The surface this nanobody covers is a stretch of strands and loops, with a helix to one side, on a DUF6898 domain-containing protein from Devosiaceae. It mixes acidic, polar and hydrophobic side chains with exposed backbone. All structures and binding outcomes here are predictions, with no measured affinities behind them.

Target sequence: MGEILYEFAQLGQQMRVSAIDTETNVEVVILAPVTATRLQMQNVAGAKLRRTLEKRSQNQTAATKSSGRYA

Starting nanobody: QVQLVESGGGLVQAGASLRLSCAASGSISSSDIQNMGWYRQAPGKQRELVAAILFGNGDANYADSVKGRFTISRDRAKNMVYLQMNSLKPEDTAVYYCNFIYRRGGQFVRSWGQGTQVTVSS

Co-folded model of the target and the binder:
Amino acid sequence: MGEILYEFAQLGQQMRVSAIDTETNVEVVILAPVTATRLQMQNVAGAKLRRTLEKRSQNQTAATKSSGRYA
Amino acid sequence: QVQLVESGGGLVQAGASLRLSCAASGSISSSDIQNMGWYRQAPGKQRELVAAILFGNGDANYADSVKGRFTISRDRAKNMVYLQMNSLKPEDTAVYYCNFIYRRGGQFVRSWGQGTQVTVSS
């Protein structure tokens, strides 16, 4: 997992927070109240991204392109 | 600013192939580009990552639903990314968006294209 890019967009009283892994381009989104701190939003979005990347890694372990096995 | 232009979409029958292209225009060095990717969004569904490629070394990753059928590639000299889509299925019907993740002023930012429609009839 590489550096995480965070994007914030205010939607009324909620903030749409995207966390993107800059190595894989995998993105997750959370909604948070605008009263949350930026750090709180990043921690929640980052944790969701890590869980998502773990699931993708488990699904791809036996079939990665770097292993030389192609269908 | 950096602008992205997708091309290559269309209407095809199941089992056919399409090749999508995405070009970055504007003043950007290939060394500033970290990652290029393809997302897709079907009506009523959330946008999902289809494939992405590290621009420097060419390491690629794919959604499980397209593995073995789709191939992402890039041309570093032209700042382009391609998506070869083989064995297309009706569930591949969506608007396909490219994006770049690149450095500006030491910070990563992301830009999106306007999208190209792919429709696969059964």

Numbering runs sequentially along each chain, without an antibody scheme. Every mutant makes one change to the running best, initially the starting nanobody, and is compared with it.

What does Ile101→Gly do in the binder's CDR3? It is predicted to be severely damaging. Isoleucine lies against the target's Thr22 and Asn25, and with glycine no reliable complex emerges. Removing the side chain probably leaves a hollow over these residues.

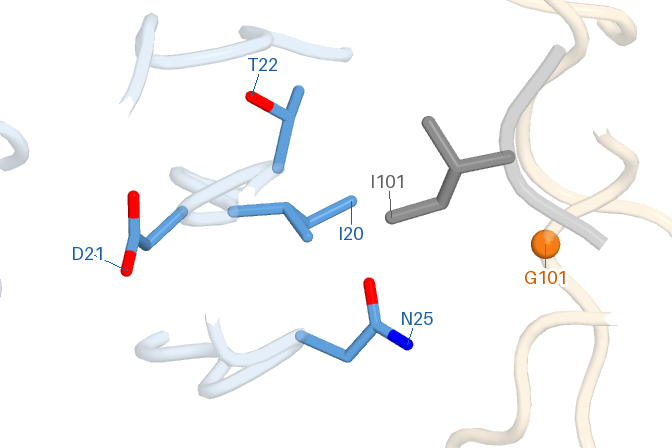
Ile101→Gly near target Thr22 and Asn25, with the old side chain in gray, the new in orange and target residues in blue. In every panel, a dashed line is a polar contact in that particular model; some don't hold up in repeat predictions, and the text doesn't count them.

How does Gly37→Asn fare in CDR1? Predicted affinity is far lower. Glycine only grazes the target's Asn25, and the mutant cannot be placed with confidence. There may be no room here for a side chain.

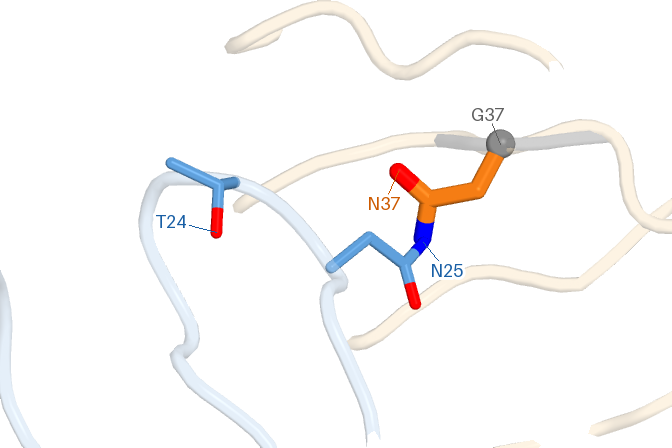
Gly37→Asn, laid onto the earlier pose, near target Thr24 and Asn25.

What follows from Val109→Ala in CDR3? The mutant outperforms the starting nanobody in silico and becomes the running best. Valine and alanine both just brush the target's Leu5, so the contacts do not explain the gain.

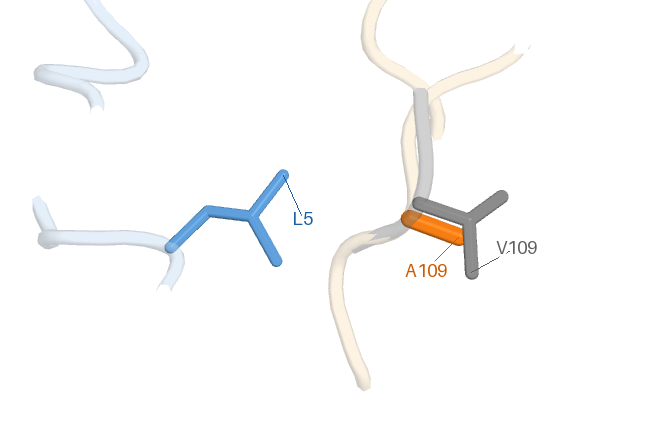
Val109→Ala beside target Leu5.

What about Phe108→Leu next door? It is predicted to destabilize the complex greatly. Phenylalanine rests on the target's Glu3 and Thr22; leucine keeps Glu3 but trades Thr22 for Leu5. The binder's Gln34 also leaves Thr22, while its Asn35 shifts a hydrogen bond from the backbone of target Glu23 to that of Thr22 and stops nestling against Asn25. The ring may help seat the neighboring CDR1.

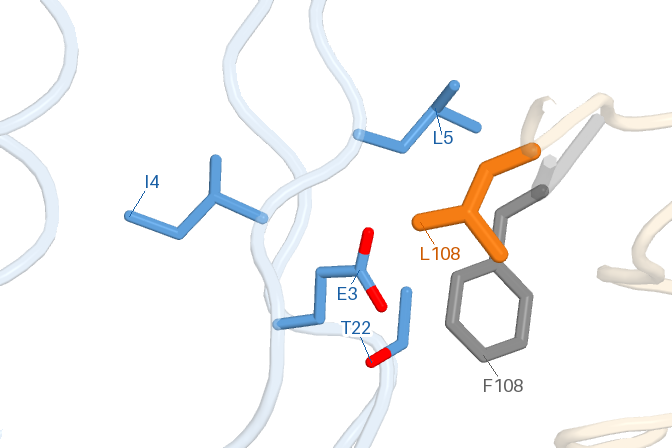
Phe108→Leu with target Glu3, Leu5 and Thr22.

How does Gly37→Asp compare? It underperforms badly in silico. The light touch on target Asn25 gives way to an uncertain binding arrangement. Since neutral asparagine fares similarly, size is a likelier cause than charge.

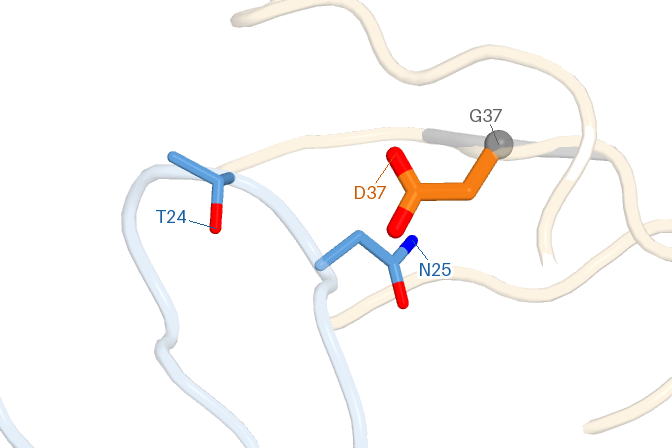
Gly37→Asp, laid onto the earlier pose, near target Thr24 and Asn25.

What is the effect of Arg110→Asp in CDR3? Predicted affinity drops steeply. Arginine forms salt bridges with the target's Glu7 and Glu27 and leans on Ile20. Aspartate yields no dependable pose, plausibly because it brings a short, negative side chain to an acidic patch.

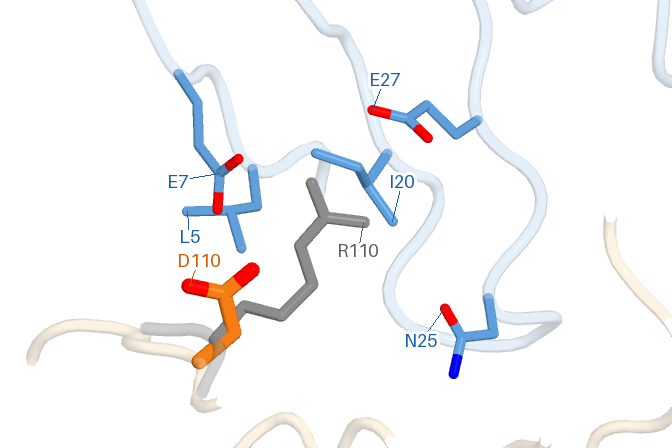
Arg110→Asp, laid onto the earlier pose, with target Glu7, Ile20 and Glu27.

And Arg110→Tyr? This change is predicted to be highly damaging. Tyrosine sits against the target's Leu5, Glu7 and Ile20 and hydrogen-bonds to Glu7, while binder Phe108 picks up Leu5. The salt bridges are gone, however, and the added packing apparently cannot replace them.

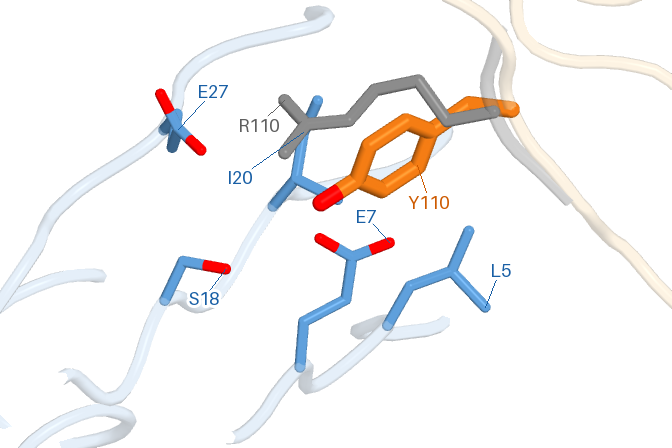
Arg110→Tyr, with the old binder laid onto the new pose, near target Leu5, Glu7, Ile20 and Glu27.

What happens with Asn35→His in CDR1? The complex is predicted to be much less stable. Asparagine hydrogen-bonds to the target's Glu23 backbone and to Asn25, which it also fits against. Histidine gives no trustworthy placement; although polar, its larger ring probably cannot reproduce that geometry.

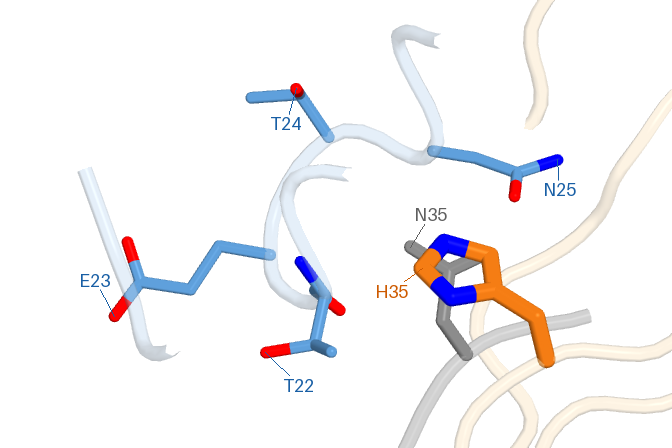
Asn35→His with target Thr22, Glu23, Thr24 and Asn25.

Where does Phe108→Val leave the binder? Its predicted affinity is much lower. Valine touches the target's Glu3 and Leu5 but misses Thr22, and binder Gln34 again loses Thr22. A short, branched side chain seems unable to cover what the ring covers.

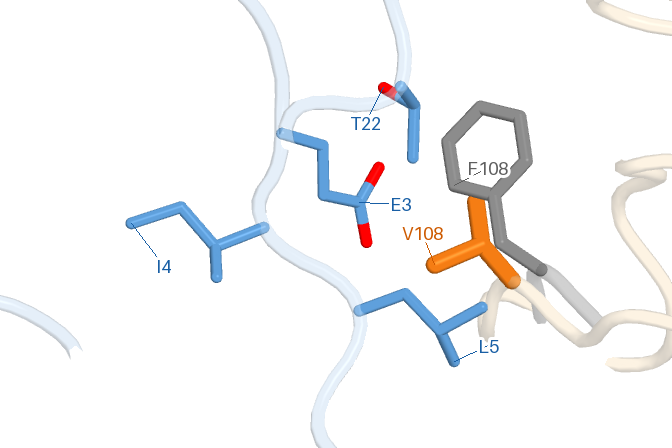
Phe108→Val with target Glu3, Leu5 and Thr22.

How does Ile101→Leu perform? It underperforms in silico. Leucine keeps the target's Thr22 but releases Asn25, as does the binder's Ala52, while binder Arg110 gains Leu5. The loss is milder than with glycine, suggesting that bulk helps and that isoleucine's branching fits more closely.

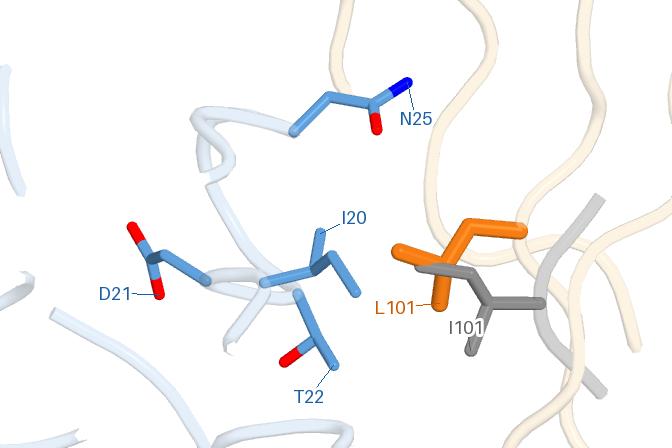
Ile101→Leu near target Thr22 and Asn25.

What comes of Asn35→Leu? It is predicted to destabilize the complex substantially. Leucine lies along the target's Glu23, Thr24 and Asn25, but its side chain cannot make asparagine's hydrogen bonds, and binder Ile101 loses Asn25. Similar size is apparently insufficient without the amide.

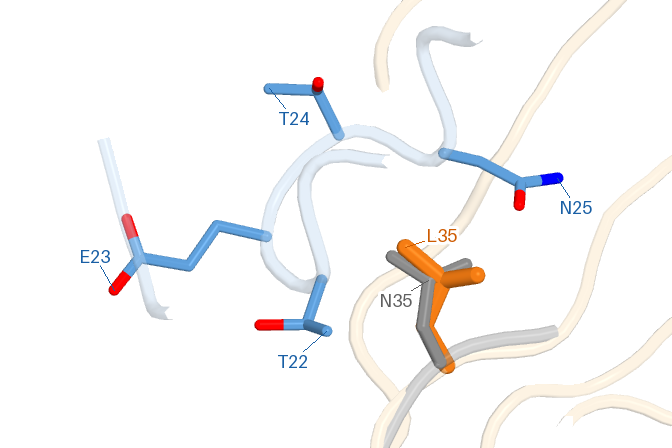
Asn35→Leu with target Glu23, Thr24 and Asn25.

What does Gln34→Glu bring to CDR1? It is predicted to be advantageous, and it joins Ala109 in the running best. Glutamate rests against the target's Thr22 just as glutamine does, while binder Asn35 gains a hydrogen bond to the Thr22 backbone and keeps its others. The benefit may come through this neighbor, since no salt bridge appears for the new charge.

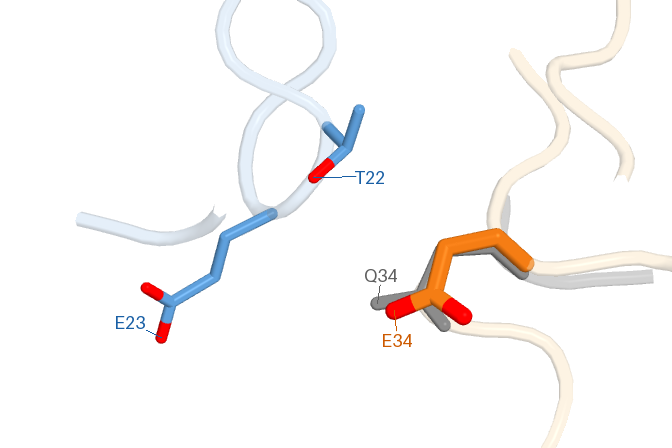
Gln34→Glu beside target Thr22 and Glu23.

What is the result of Gly37→Ala? The mutant underperforms by a wide margin in silico. Alanine still only skims the target's Asn25, but binder Asn35 loses its bond to the Glu23 backbone and its snug fit against Asn25. Binder Tyr39 switches its hydrogen bond from the backbone of Asn25 to the side chain, and Arg110 picks up target Leu5. Even a methyl group seems to disturb the surrounding network.

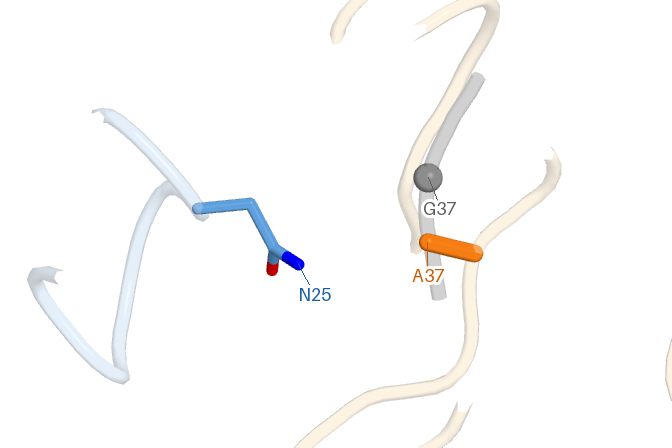
Gly37→Ala beside target Asn25.

How does Phe108→Leu behave now that the binder carries Glu34? Predicted affinity is lower, though by less than before. This time both phenylalanine and leucine reach the target's Glu3, Leu5 and Thr22, so the contacts leave the loss unexplained. The flat ring may simply cover them more fully.

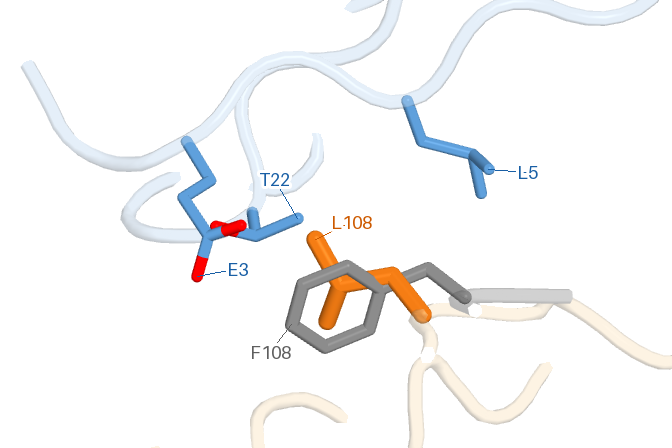
Phe108→Leu in the Glu34 binder, with target Glu3, Leu5 and Thr22.

What does Asn35→Gly do? It is predicted to be very damaging. It removes the side chain that bonds to the target's Asn25 and to the backbone of Thr22 and Glu23, and no convincing complex remains. Together with histidine and leucine, this points to a need for asparagine's particular shape and polarity.

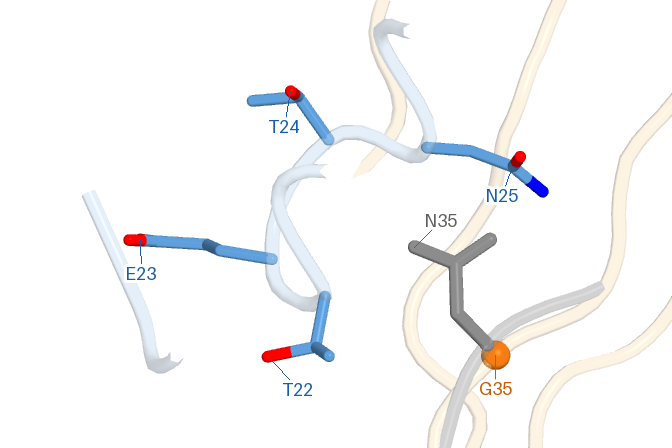
Asn35→Gly, laid onto the earlier pose, with target Thr22, Glu23 and Asn25.

How does Arg110→Glu turn out? The complex is predicted to be strongly destabilized. Arginine's pairing with the target's Glu7 and Glu27 is lost, and the binder's position becomes unclear. Glutamate is longer than aspartate but presumably meets the same repulsion.

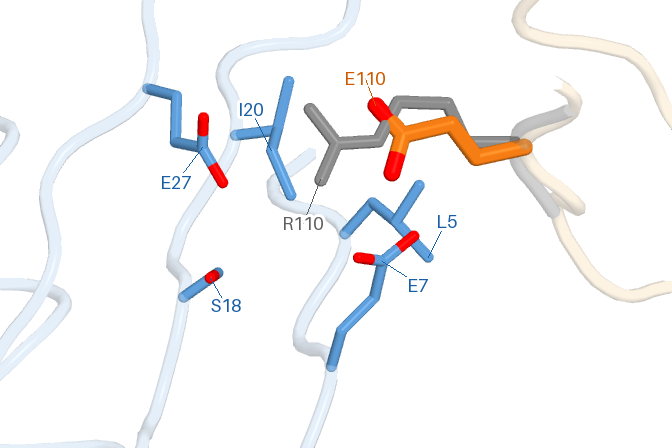
Arg110→Glu, laid onto the earlier pose, with target Glu7, Ile20 and Glu27.

And what of Arg110→Met? It underperforms heavily in silico. Methionine might mimic the hydrocarbon stem that arginine lays on target Ile20, but it cannot form salt bridges with Glu7 or Glu27, and no credible pose results. All the replacements tried here lack a positive charge, which is probably what this patch needs.

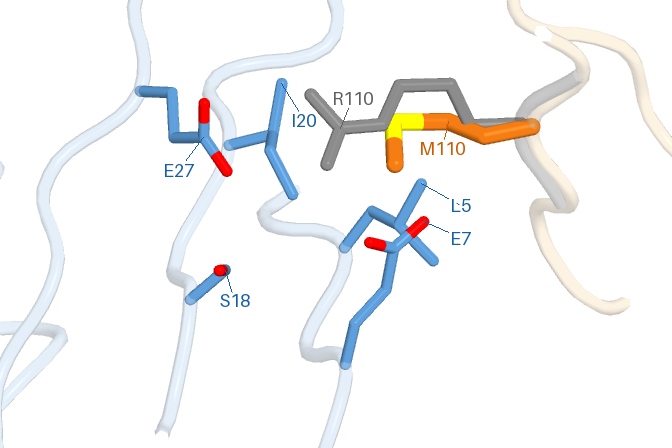
Arg110→Met, laid onto the earlier pose, with target Glu7, Ile20 and Glu27.

The best design overall carries Gln34→Glu/Val109→Ala. It outperforms the starting nanobody in silico, and its interface is modelled with moderate confidence.

Final nanobody: QVQLVESGGGLVQAGASLRLSCAASGSISSSDIENMGWYRQAPGKQRELVAAILFGNGDANYADSVKGRFTISRDRAKNMVYLQMNSLKPEDTAVYYCNFIYRRGGQFARSWGQGTQVTVSS

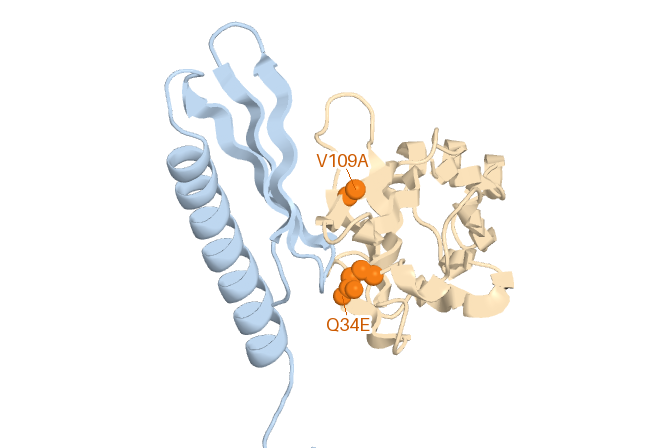
The whole final complex, with the target in pale blue, the binder in pale orange and the changed side chains, Glu34 and Ala109, as orange spheres.

For this target, the predictions favor a binder that fits closely around its Thr22 to Asn25 segment. On the binder, that means asparagine at position 35 to hydrogen-bond with backbone and side chain, isoleucine at 101 to cover Thr22 and Asn25, and glycine at 37, apparently to leave room. They also favor phenylalanine at 108 across the target's Glu3, Leu5 and Thr22, and arginine at 110 between its Glu7 and Glu27. Glutamate at 34 and alanine at 109 are each preferred, for less certain reasons.

The binder's Tyr39, Leu49, Ala52 and Asn99 also surround target Asn25, its Leu54 meets Glu23, and its Asn61 and Tyr62 bond to the helix at Arg56. None of these is varied, so their preferences remain open.

The predictions argue against adding a side chain at binder position 37, replacing the amide at 35, shrinking or reshaping the hydrophobic residues at 101 and 108, and putting a neutral or acidic residue at 110.